Interviewer: A glutamate stands out from a helix of our target, the UPF0145 protein CL443_05510, in a site that also takes in nearby strands and a loop.

The target sequence is: MELFTIDNISGTPIGLVTGSTIKTKDIVKDIGAGLKGLVGGKLGSYEKLMEEARSEAIEKMISQAEAVGANAIVGVRFESTEVAAGAAEILAYGTAVKR

The starting antibody Fv is: VH: QVQLQQSGAELVKPGASVKLSCKASGYTFTDYTIYWVKQRPGQGLEWIGEIIPKYILANFNEKFKSKATLTVDKSSSTAYMQLSSLTSEDSAVYYCTRRGPSDYWGQGTLVTVSA VL: DIQMTQSPASLSVSVGETVTITCRASENIGFFLAWYQQKQGKSPQLLVYAASYLEDGVPSRFSGSGSGTQYSLKINSLQSEDFGSYYCQHRNVGTNTFGGGTKLEIK

The predicted pose of the binder on its target:
């Protein structure tokens, strides 16, 4: 599966494909405690969590494109949205193309 | 040319297990999901489960999740399906197929469960 | 679990007739639908992907349509080689559910 941030390539445009994941980290429960909540290990845990979320979102988007017979995705974008207190969605999306 | 070559027919006893193989060639094995399909004589198609070889990640039709186990050998580009606790209801042709931009199916493996 | 309800279960038709086979999904599946043909003793063959696109080499007398929960495969001017079984399939991440099938018999 070839991924492109450009909006168009040669081929049959199949349609929108998406992949998302929701990740939670209990960081908001540290509010007001005066904690060492910014210790390097805790920040590294956040970084790893976000890397995993991006990879999961991409993999789901790729699997959806595969399911509809695509071999490329164009206009690939990421969005991050808070869906509830302490929970974020990472969304990957693009247009599936059969080249 | 993409090909999925399935193992030969199996005659097995009730209660036994069988392991079917699906050897892929002509493409990068880890790039595409393989799924398995059951077809009893004179009956329709029923999907069993899928495996994503890159991650060795399997998903199953709920009906088959206690019946079937899916594995891969990346070095030989081969997918496997093991069927356990065989009964006469498991007598069928089993297909492997590659999900992707084009349709590729194995030739099918006949499994006959007979006392 | 998404269910795919296919109708009719069988048809007996003459060469030259127009046939429509329908498939209903238990929920909105968008364009994540395929159609297959299976001739007796053979592996299934893809006809339509993404609800409406013809696979390469499929005759233009075949067409797929529909969206949401309702889908159709149409065969215009049926030919003798079109006899066999037809299946819709919902294809998405983690699922590959087939409809019950339609057996197409030539009168």
């Amino acid at each position: 599966m070839e991924l492109f941030t450009i909006d168009n390539i040669s081929g049959t445009p199949i349609g929108l494909v998406t992949g998302s994941t929701i990740k939670t980290k209990d960081i908001v429960k540290d509010i007001g405690a005066g904690l060492k909540g910014l210790v390097g290990g805790k920040l590294g845990s956040y970084e790893k969590l976000m890397e995993e979320a991006r990879s999961e979102a991409i993999e789901k988007m790729i699997s959806q494109a595969e399911a509809v017979g695509a071999n490329a995705i164009v206009g690939v974008r990421f969005e991050s949205t808070e869906v509830a207190a302490g929970a974020a969605e990472i969304l990957a999306y693009g247009t599936a193309v059969k080249r | 040319q993409v090909q999925l070559q399935q193992s030969g027919a199996e005659l097995v006893k009730p209660g036994a297990s069988v392991k079917l193989s699906c050897k892929a060639s002509g493409y990068t094995f880890t790039d595409y999901t393989i799924y398995w399909v059951k077809q009893r004589p004179g009956q329709g198609l029923e999907w069993i489960g899928e495996i994503i070889p890159k991650y060795i990640l399997a998903n199953f039709n709920e009906k088959f999740k206690s019946k079937a186990t899916l594995t891969v050998d990346k070095s030989s580009s081969t997918a496997y399906m093991q069927l356990s606790s065989l009964t006469s209801e498991d007598s069928a042709v089993y297909y492997c197929t590659r999900r992707g931009p084009s349709d590729y199916w194995g030739q099918g493996t006949l499994v006959t469960v007979s006392a | 679990d998404i269910q795919m309800t296919q109708s009719p279960a069988s048809l007996s038709v003459s060469v030259g007739e127009t046939v429509t086979i329908t498939c209903r999904a238990s929920e909105n599946i968008g364009f994540f639908l395929a159609w297959y043909q299976q001739k007796q003793g053979k592996s299934p063959q893809l006809l339509v992907y993404a609800a409406s696109y013809l696979e390469d080499g499929v005759p233009s007398r075949f067409s797929g349509s529909g969206s949401g929960t309702q889908y159709s495969l149409k065969i215009n001017s049926l030919q003798s080689e079109d006899f066999g079984s037809y299946y819709c399939q919902h294809r998405n991440v983690g699922t590959n559910t087939f409809g019950g099938g339609t057996k197409l018999e030539i009168k």

How should we read the results?

Designer: No experiment stands behind them; structures and binding outcomes alike are computed predictions. HC and LC mark the binder's heavy and light chains, each numbered sequentially, and unmarked residues belong to the target. Each candidate is built on and compared with the reference, the best design so far.

Interviewer: Does LC p.Phe32Ile bring stronger binding than the starting design?

Designer: No, predicted binding weakens greatly. This CDR-L1 phenylalanine rests against target Gln64 and Val68, and with isoleucine the antibody has no reliable placement. A shorter, branched side chain probably cannot replace the ring's broad face against the helix.

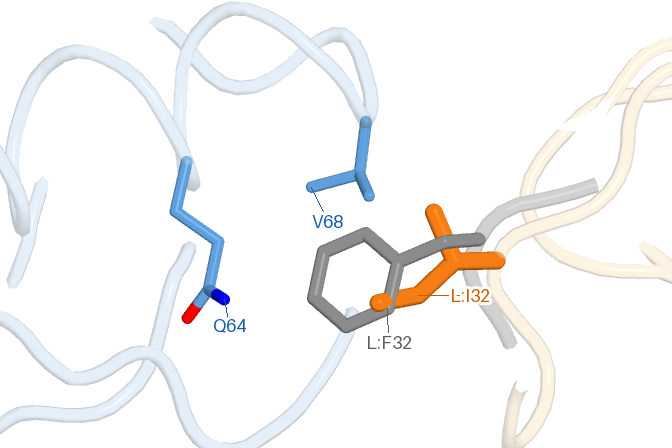
LC p.Phe32Ile is overlaid on the earlier pose, with the old side chain gray, the new one orange, and target Gln64 and Val68 blue. Each close-up shows one of several predicted models, with close polar atoms joined by dashes; the description keeps to bonds found in a majority of the models.

Interviewer: Would HC p.Leu57Trp likely compromise the hold on the target?

Designer: Unlikely; the hold is predicted to tighten, and this becomes the reference. Neither side chain makes a consistent target contact from this CDR-H2 position, so the contacts leave the gain unexplained.

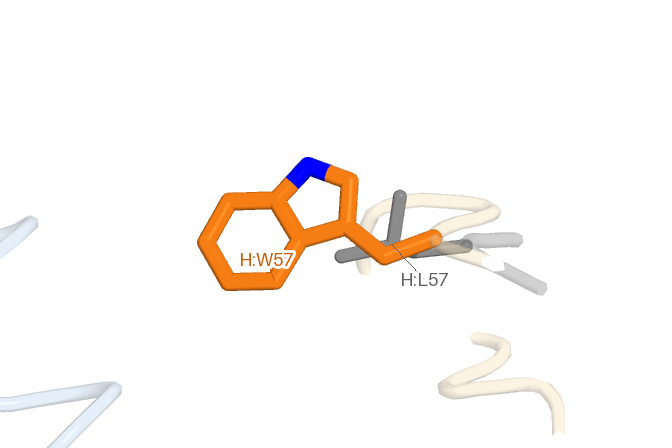
HC p.Leu57Trp is shown with no target residue near enough to draw.

Interviewer: Would HC p.Tyr32Trp + HC p.Arg99Phe + LC p.Phe31Leu bind better or worse?

Designer: Far worse, by prediction. In the reference, HC Tyr32 grazes Glu66, HC Arg99 forms a salt bridge to it and leans on Ala67, and LC Phe31 covers Ile14, Gly15 and Val68. The candidate has no dependable pose. Losing the charge or the light-chain ring could matter, but no single swap can be blamed.

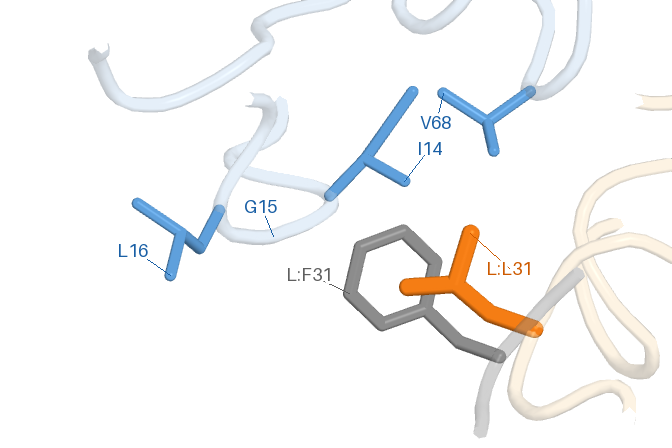
LC p.Phe31Leu appears beside target Ile14, Gly15, Leu16 and Val68.

Interviewer: Does HC p.Thr33Asn strengthen binding?

Designer: No; predicted binding roughly matches the reference, so threonine stays. Its side chain and backbone hydrogen-bond to Glu66, whereas asparagine bonds to Ser63. The HC Arg99 salt bridge and the hydrogen bond from HC Tyr55 to Glu59 disappear, while HC Tyr32 settles against Glu66 and HC Trp57 against Glu56. The exchanges seem to cancel.

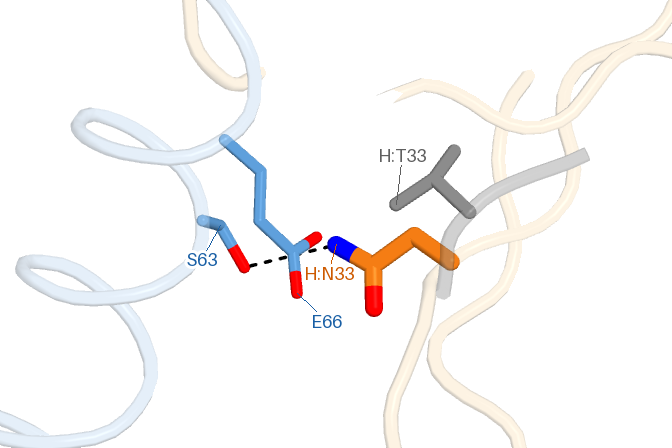
HC p.Thr33Asn is shown with target Ser63 and Glu66.

Interviewer: Would HC p.Gly100Tyr + LC p.Phe31Ile + LC p.Tyr49Phe likely loosen the hold?

Designer: Yes, severely, in the prediction. Beforehand, HC Gly100 skims Glu66 and Gly69, LC Phe31 covers the patch around Gly15, and framework LC Tyr49 lies against Ile14 and Lys98. Afterward no trustworthy arrangement emerges, and this candidate alone cannot separate the causes.

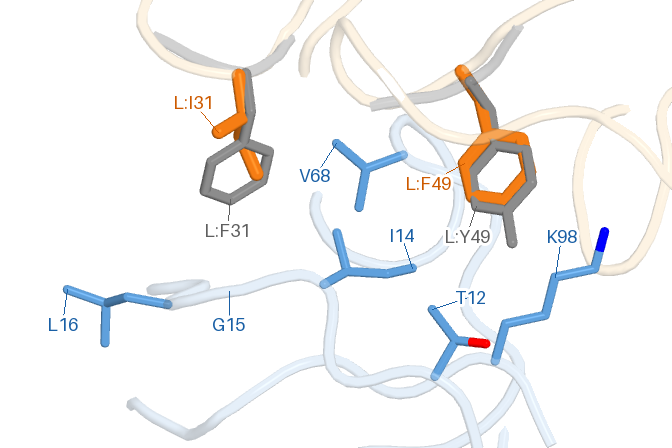
LC p.Tyr49Phe + LC p.Phe31Ile is overlaid on the earlier pose, with target Thr12, Ile14, Gly15, Leu16, Val68 and Lys98.

Interviewer: Would HC p.Gly100Tyr alone bind better or worse?

Designer: Far worse than the reference, as modelled, again without a settled pose. Glycine may let CDR-H3 approach Glu66 and Gly69 where a ring cannot fit, or allow a backbone turn that other residues resist. This swap could by itself account for the preceding loss.

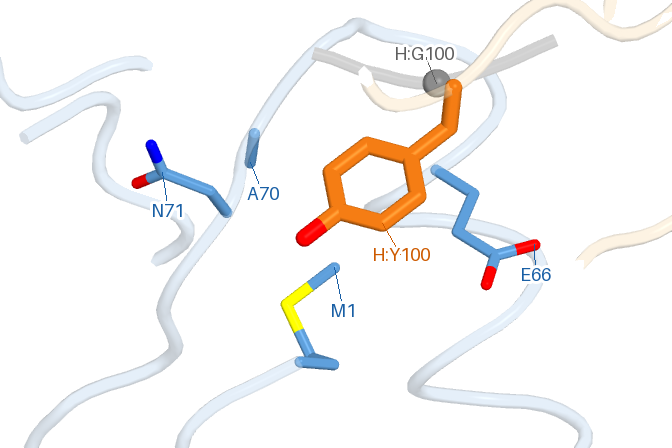
HC p.Gly100Tyr is drawn with target Met1, Glu66, Ala70 and Asn71.

Interviewer: Does LC p.Glu55Phe bring stronger binding?

Designer: No; computed binding is about level, and the swap is dropped. The CDR-L2 glutamate forms a salt bridge with Lys98, which phenylalanine only brushes. Neighboring LC Asp56 takes over that bridge and HC Pro101 gains contact with Gly69, which may compensate.

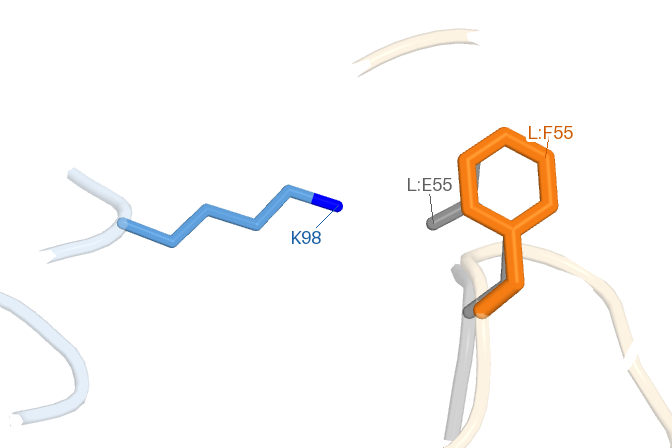
LC p.Glu55Phe appears beside target Lys98.

Interviewer: Would HC p.Tyr32Val + LC p.Tyr53Phe + LC p.Arg91Asn likely compromise the hold?

Designer: Yes, the predicted loss is large. In the reference, HC Tyr32 grazes Glu66, LC Tyr53 meets Thr12 and hydrogen-bonds to the Pro13 backbone, and LC Arg91 lies against Ala67 and bonds to its backbone. The candidate cannot be placed with confidence. Asparagine may be too short to reach Ala67, though its effect is not isolated.

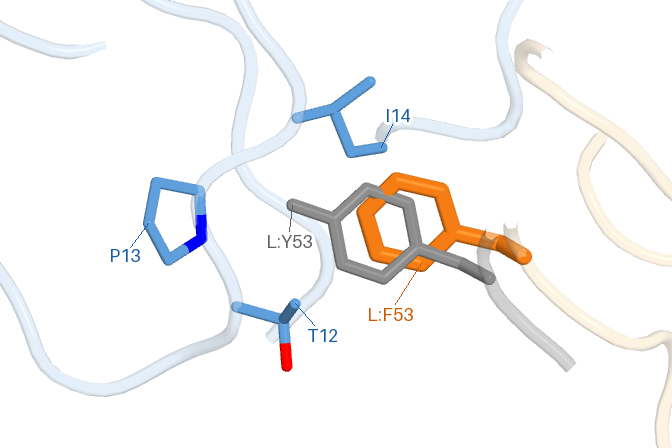
LC p.Tyr53Phe is shown with target Thr12, Pro13 and Ile14.

Interviewer: Would HC p.Tyr32His bind better or worse?

Designer: Better, by prediction, making it the new reference. Where tyrosine hardly reaches Glu66, this CDR-H1 histidine sits against it and forms a hydrogen bond. The smaller ring plausibly puts a donor nearer the carboxylate. CDR-H2 contacts shift too: HC Ile52 meets Glu59, HC Trp57 meets Glu56, and HC Tyr55 trades its Glu59 hydrogen bond for contact with Ser55.

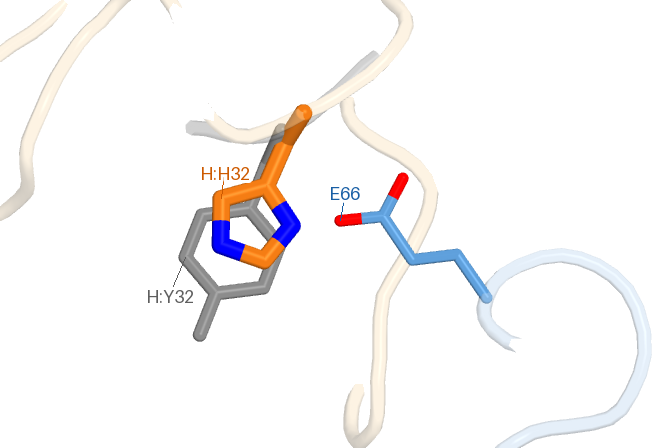
HC p.Tyr32His appears beside target Glu66.

Interviewer: Does HC p.Arg99Ile strengthen binding?

Designer: No, modelled binding weakens. In this reference the arginine rests on Ala67. Isoleucine sits against Glu66 instead, and HC Tyr55 loses Ser55. A purely nonpolar side chain is probably a poorer neighbor for that acidic stretch.

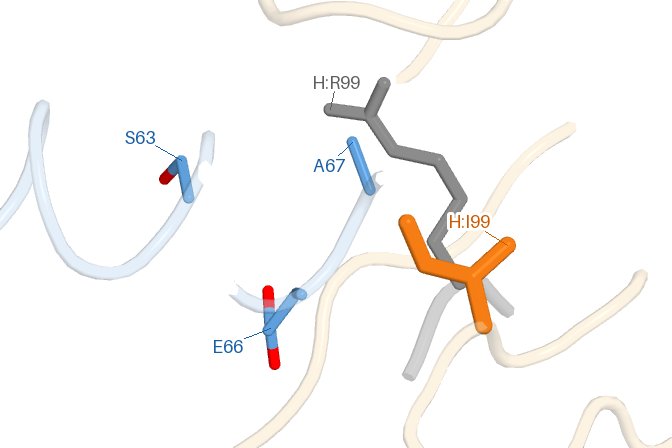
HC p.Arg99Ile is drawn with target Ser63, Glu66 and Ala67.

Interviewer: Would LC p.Ala50Tyr likely loosen the hold?

Designer: Yes, it is expected to loosen greatly. The CDR-L2 alanine lightly touches Ile14 and Val68, and tyrosine leaves no convincing pose. I infer crowding: a light contact need not mean there is room for a ring.

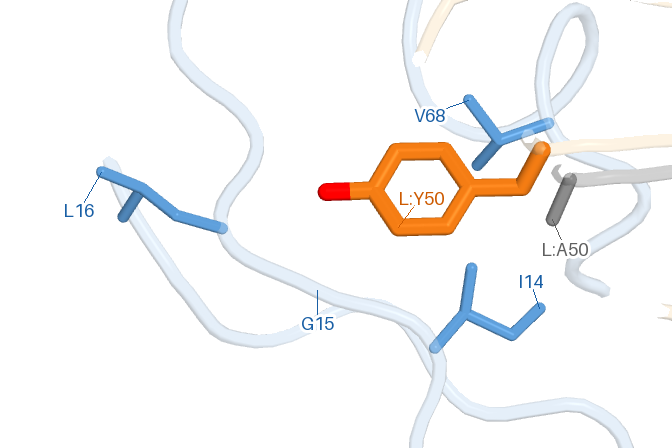
LC p.Ala50Tyr is shown with target Ile14, Gly15, Leu16 and Val68.

Interviewer: Would LC p.Phe31Trp bind better or worse?

Designer: Worse than the reference, in the prediction. Tryptophan keeps phenylalanine's contacts with Ile14, Gly15 and Val68 and adds Leu16, so the contacts do not explain the loss. Perhaps the larger ring fits only with strain.

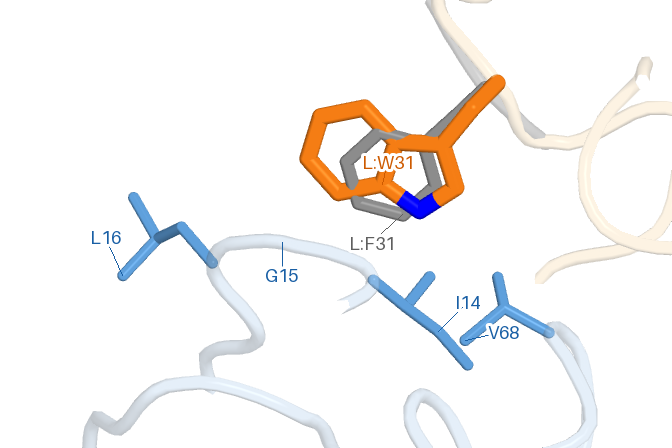
LC p.Phe31Trp appears beside target Ile14, Gly15, Leu16 and Val68.

Interviewer: Does HC p.Ile52Leu + LC p.Tyr49Val + LC p.Tyr53Phe bring stronger binding?

Designer: Yes, stronger binding is predicted, and all three swaps enter the reference. HC Leu52 keeps the Glu59 contact. LC Val49 meets Val68, where tyrosine meets Lys98. LC Phe53 gives up the Pro13 hydrogen bond but covers Ile14 as well as Thr12. Meanwhile the Lys98 salt bridge passes from LC Glu55 to LC Asp56, and HC Pro101 reaches Glu66. Better nonpolar contact may be responsible, but the credit belongs to the set.

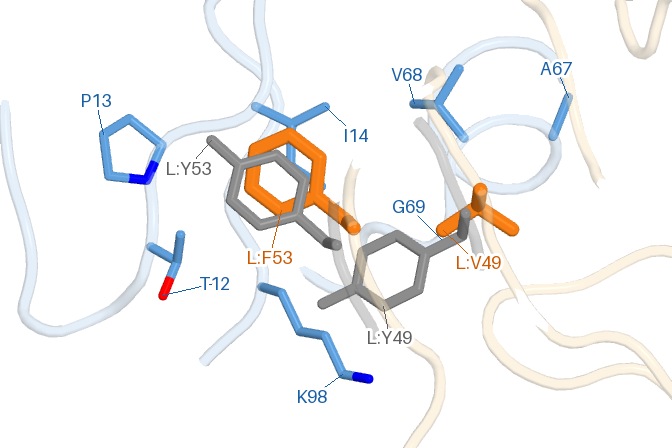
LC p.Tyr49Val + LC p.Tyr53Phe is drawn with target Thr12, Pro13, Ile14, Ala67, Val68, Gly69 and Lys98.

Interviewer: Would LC p.Val49Tyr + LC p.Phe53Tyr + LC p.Val93His likely compromise the hold?

Designer: Yes, the modelled hold weakens. The tyrosines regain their earlier contacts at the expense of Val68 and Ile14, and Lys98 pairs with LC Glu55 again. In CDR-L3, valine lies against Ser63 and Gln64, while histidine meets Lys60 and hydrogen-bonds to Ser63. The added polar bonds apparently do not repay the lost nonpolar contact, though the swaps cannot be judged separately.

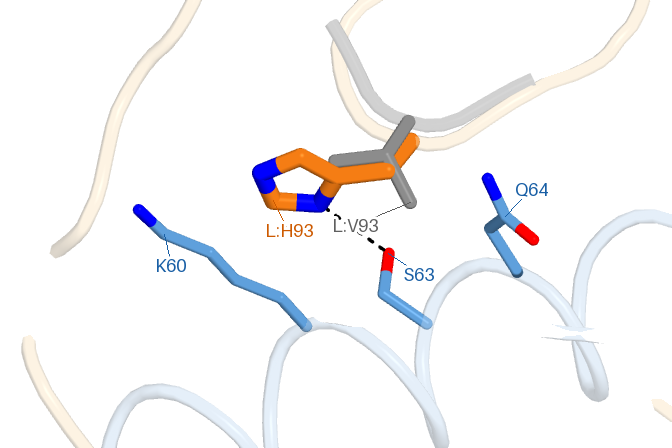
LC p.Val93His is shown with target Lys60, Ser63 and Gln64.

Interviewer: Would HC p.Asp31Gly + HC p.Leu52Ile + HC p.Gly100Arg bind better or worse?

Designer: Far worse, as computed. HC Asp31 brushes Glu59 and Glu66, and HC Leu52 rests on Glu59; neither replacement keeps a stable contact. Arginine forms a salt bridge with Glu66, which glycine only skims, but HC His32 loses its bond to Glu66, HC Lys54 its bridge to Glu59, and HC Arg99 its contact with Ala67. Bulk at HC position 100 may displace its neighbors, consistent with the tyrosine result, although the other swaps could contribute.

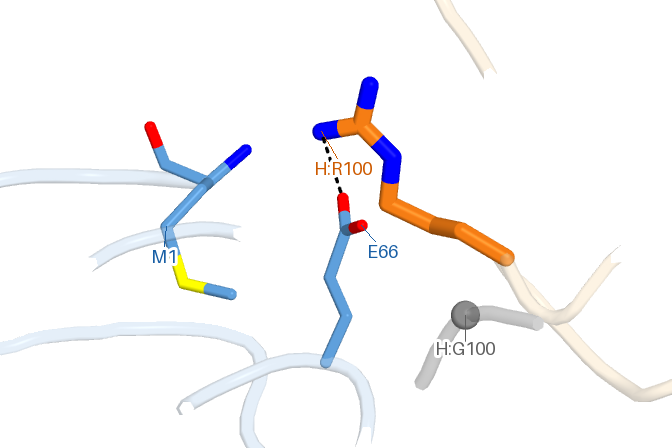
HC p.Gly100Arg appears beside target Met1 and Glu66.

Interviewer: Does LC p.Asn92Arg strengthen binding?

Designer: No, predicted binding weakens. The CDR-L3 asparagine hydrogen-bonds to Gln64, while arginine makes only glancing contact with Gln64 and Ala67. The short amide seems better matched to that distance.

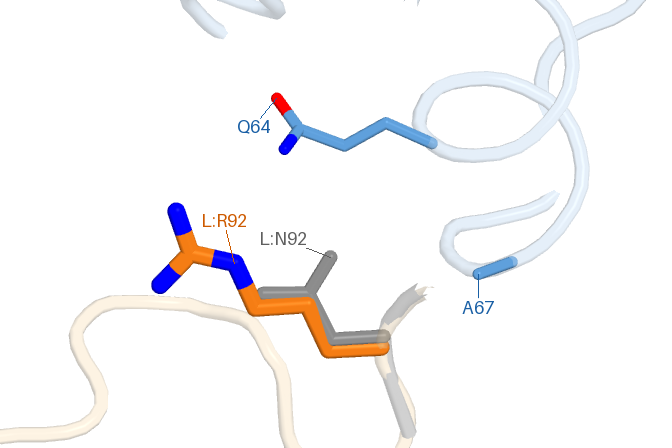
LC p.Asn92Arg is drawn with target Gln64 and Ala67.

Interviewer: Would LC p.Asp56Asn likely loosen the hold?

Designer: Unlikely; the predicted hold stays about the same, and aspartate is kept. The neutral amide gives up the salt bridge and scarcely reaches Lys98. That pairing probably contributes little, as is common for salt bridges exposed to water.

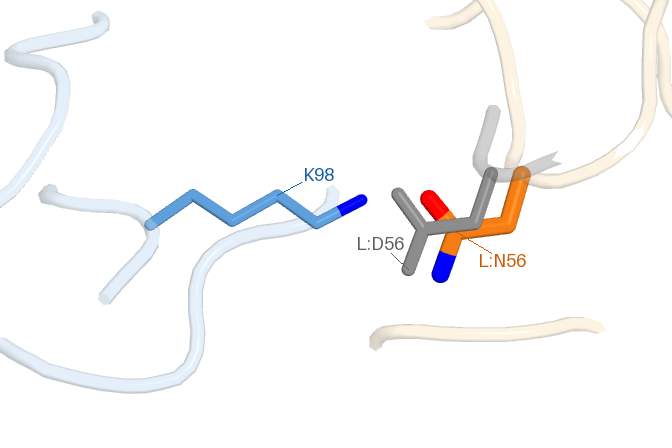
LC p.Asp56Asn is shown with target Lys98.

Interviewer: Would HC p.Arg99Ser bind better or worse?

Designer: Far worse than the reference, by prediction. Arginine lies against Ala67, whereas serine only grazes it and Glu66. HC Pro101 also loses Glu66, and LC Asp56 its bridge to Lys98. Together with the isoleucine result, this suggests that arginine's length, and perhaps its charge, helps seat CDR-H3.

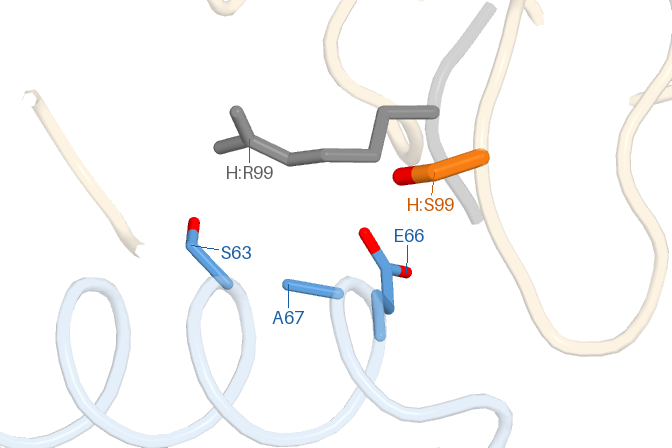
HC p.Arg99Ser appears beside target Ser63, Glu66 and Ala67.

Interviewer: Which design comes out best overall?

Designer: The one carrying HC p.Tyr32His + HC p.Ile52Leu + HC p.Leu57Trp + LC p.Tyr49Val + LC p.Tyr53Phe. It is predicted to bind far better than the start, with a confidently modelled interface.

Its sequence is: VH: QVQLQQSGAELVKPGASVKLSCKASGYTFTDHTIYWVKQRPGQGLEWIGEILPKYIWANFNEKFKSKATLTVDKSSSTAYMQLSSLTSEDSAVYYCTRRGPSDYWGQGTLVTVSA VL: DIQMTQSPASLSVSVGETVTITCRASENIGFFLAWYQQKQGKSPQLLVVAASFLEDGVPSRFSGSGSGTQYSLKINSLQSEDFGSYYCQHRNVGTNTFGGGTKLEIK

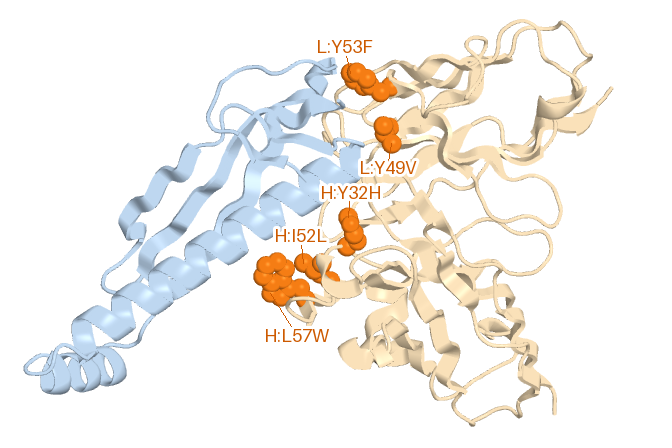
The whole final complex shows the target in pale blue and the binder in pale orange, with side chains that differ from the start as orange spheres.

Interviewer: What does this target want from a binder?

Designer: Along the helix, the predictions favor well-placed polar groups: histidine at HC 32 for Glu66, a short amide at LC 92 for Gln64, and a long arginine at HC 99 over Ala67. They also favor tryptophan at HC 57, which ends up across Glu56, Glu59 and Lys60. HC Lys54 pairs with Glu59 and LC Arg91 bonds to the Ala67 backbone, though neither is tested alone.

Around Ile14, Gly15 and Val68, they favor nonpolar side chains of matching size: phenylalanine at LC 31 and LC 32, and LC Val49 with LC Phe53, supported only as a set with HC Leu52.

They argue against enlarging HC Gly100, LC Ala50 or LC Phe31, and against shortening HC Arg99 or LC Phe32. The salt bridge to Lys98 appears dispensable, so expected binding is better served by preserving close fit than by adding charge pairs.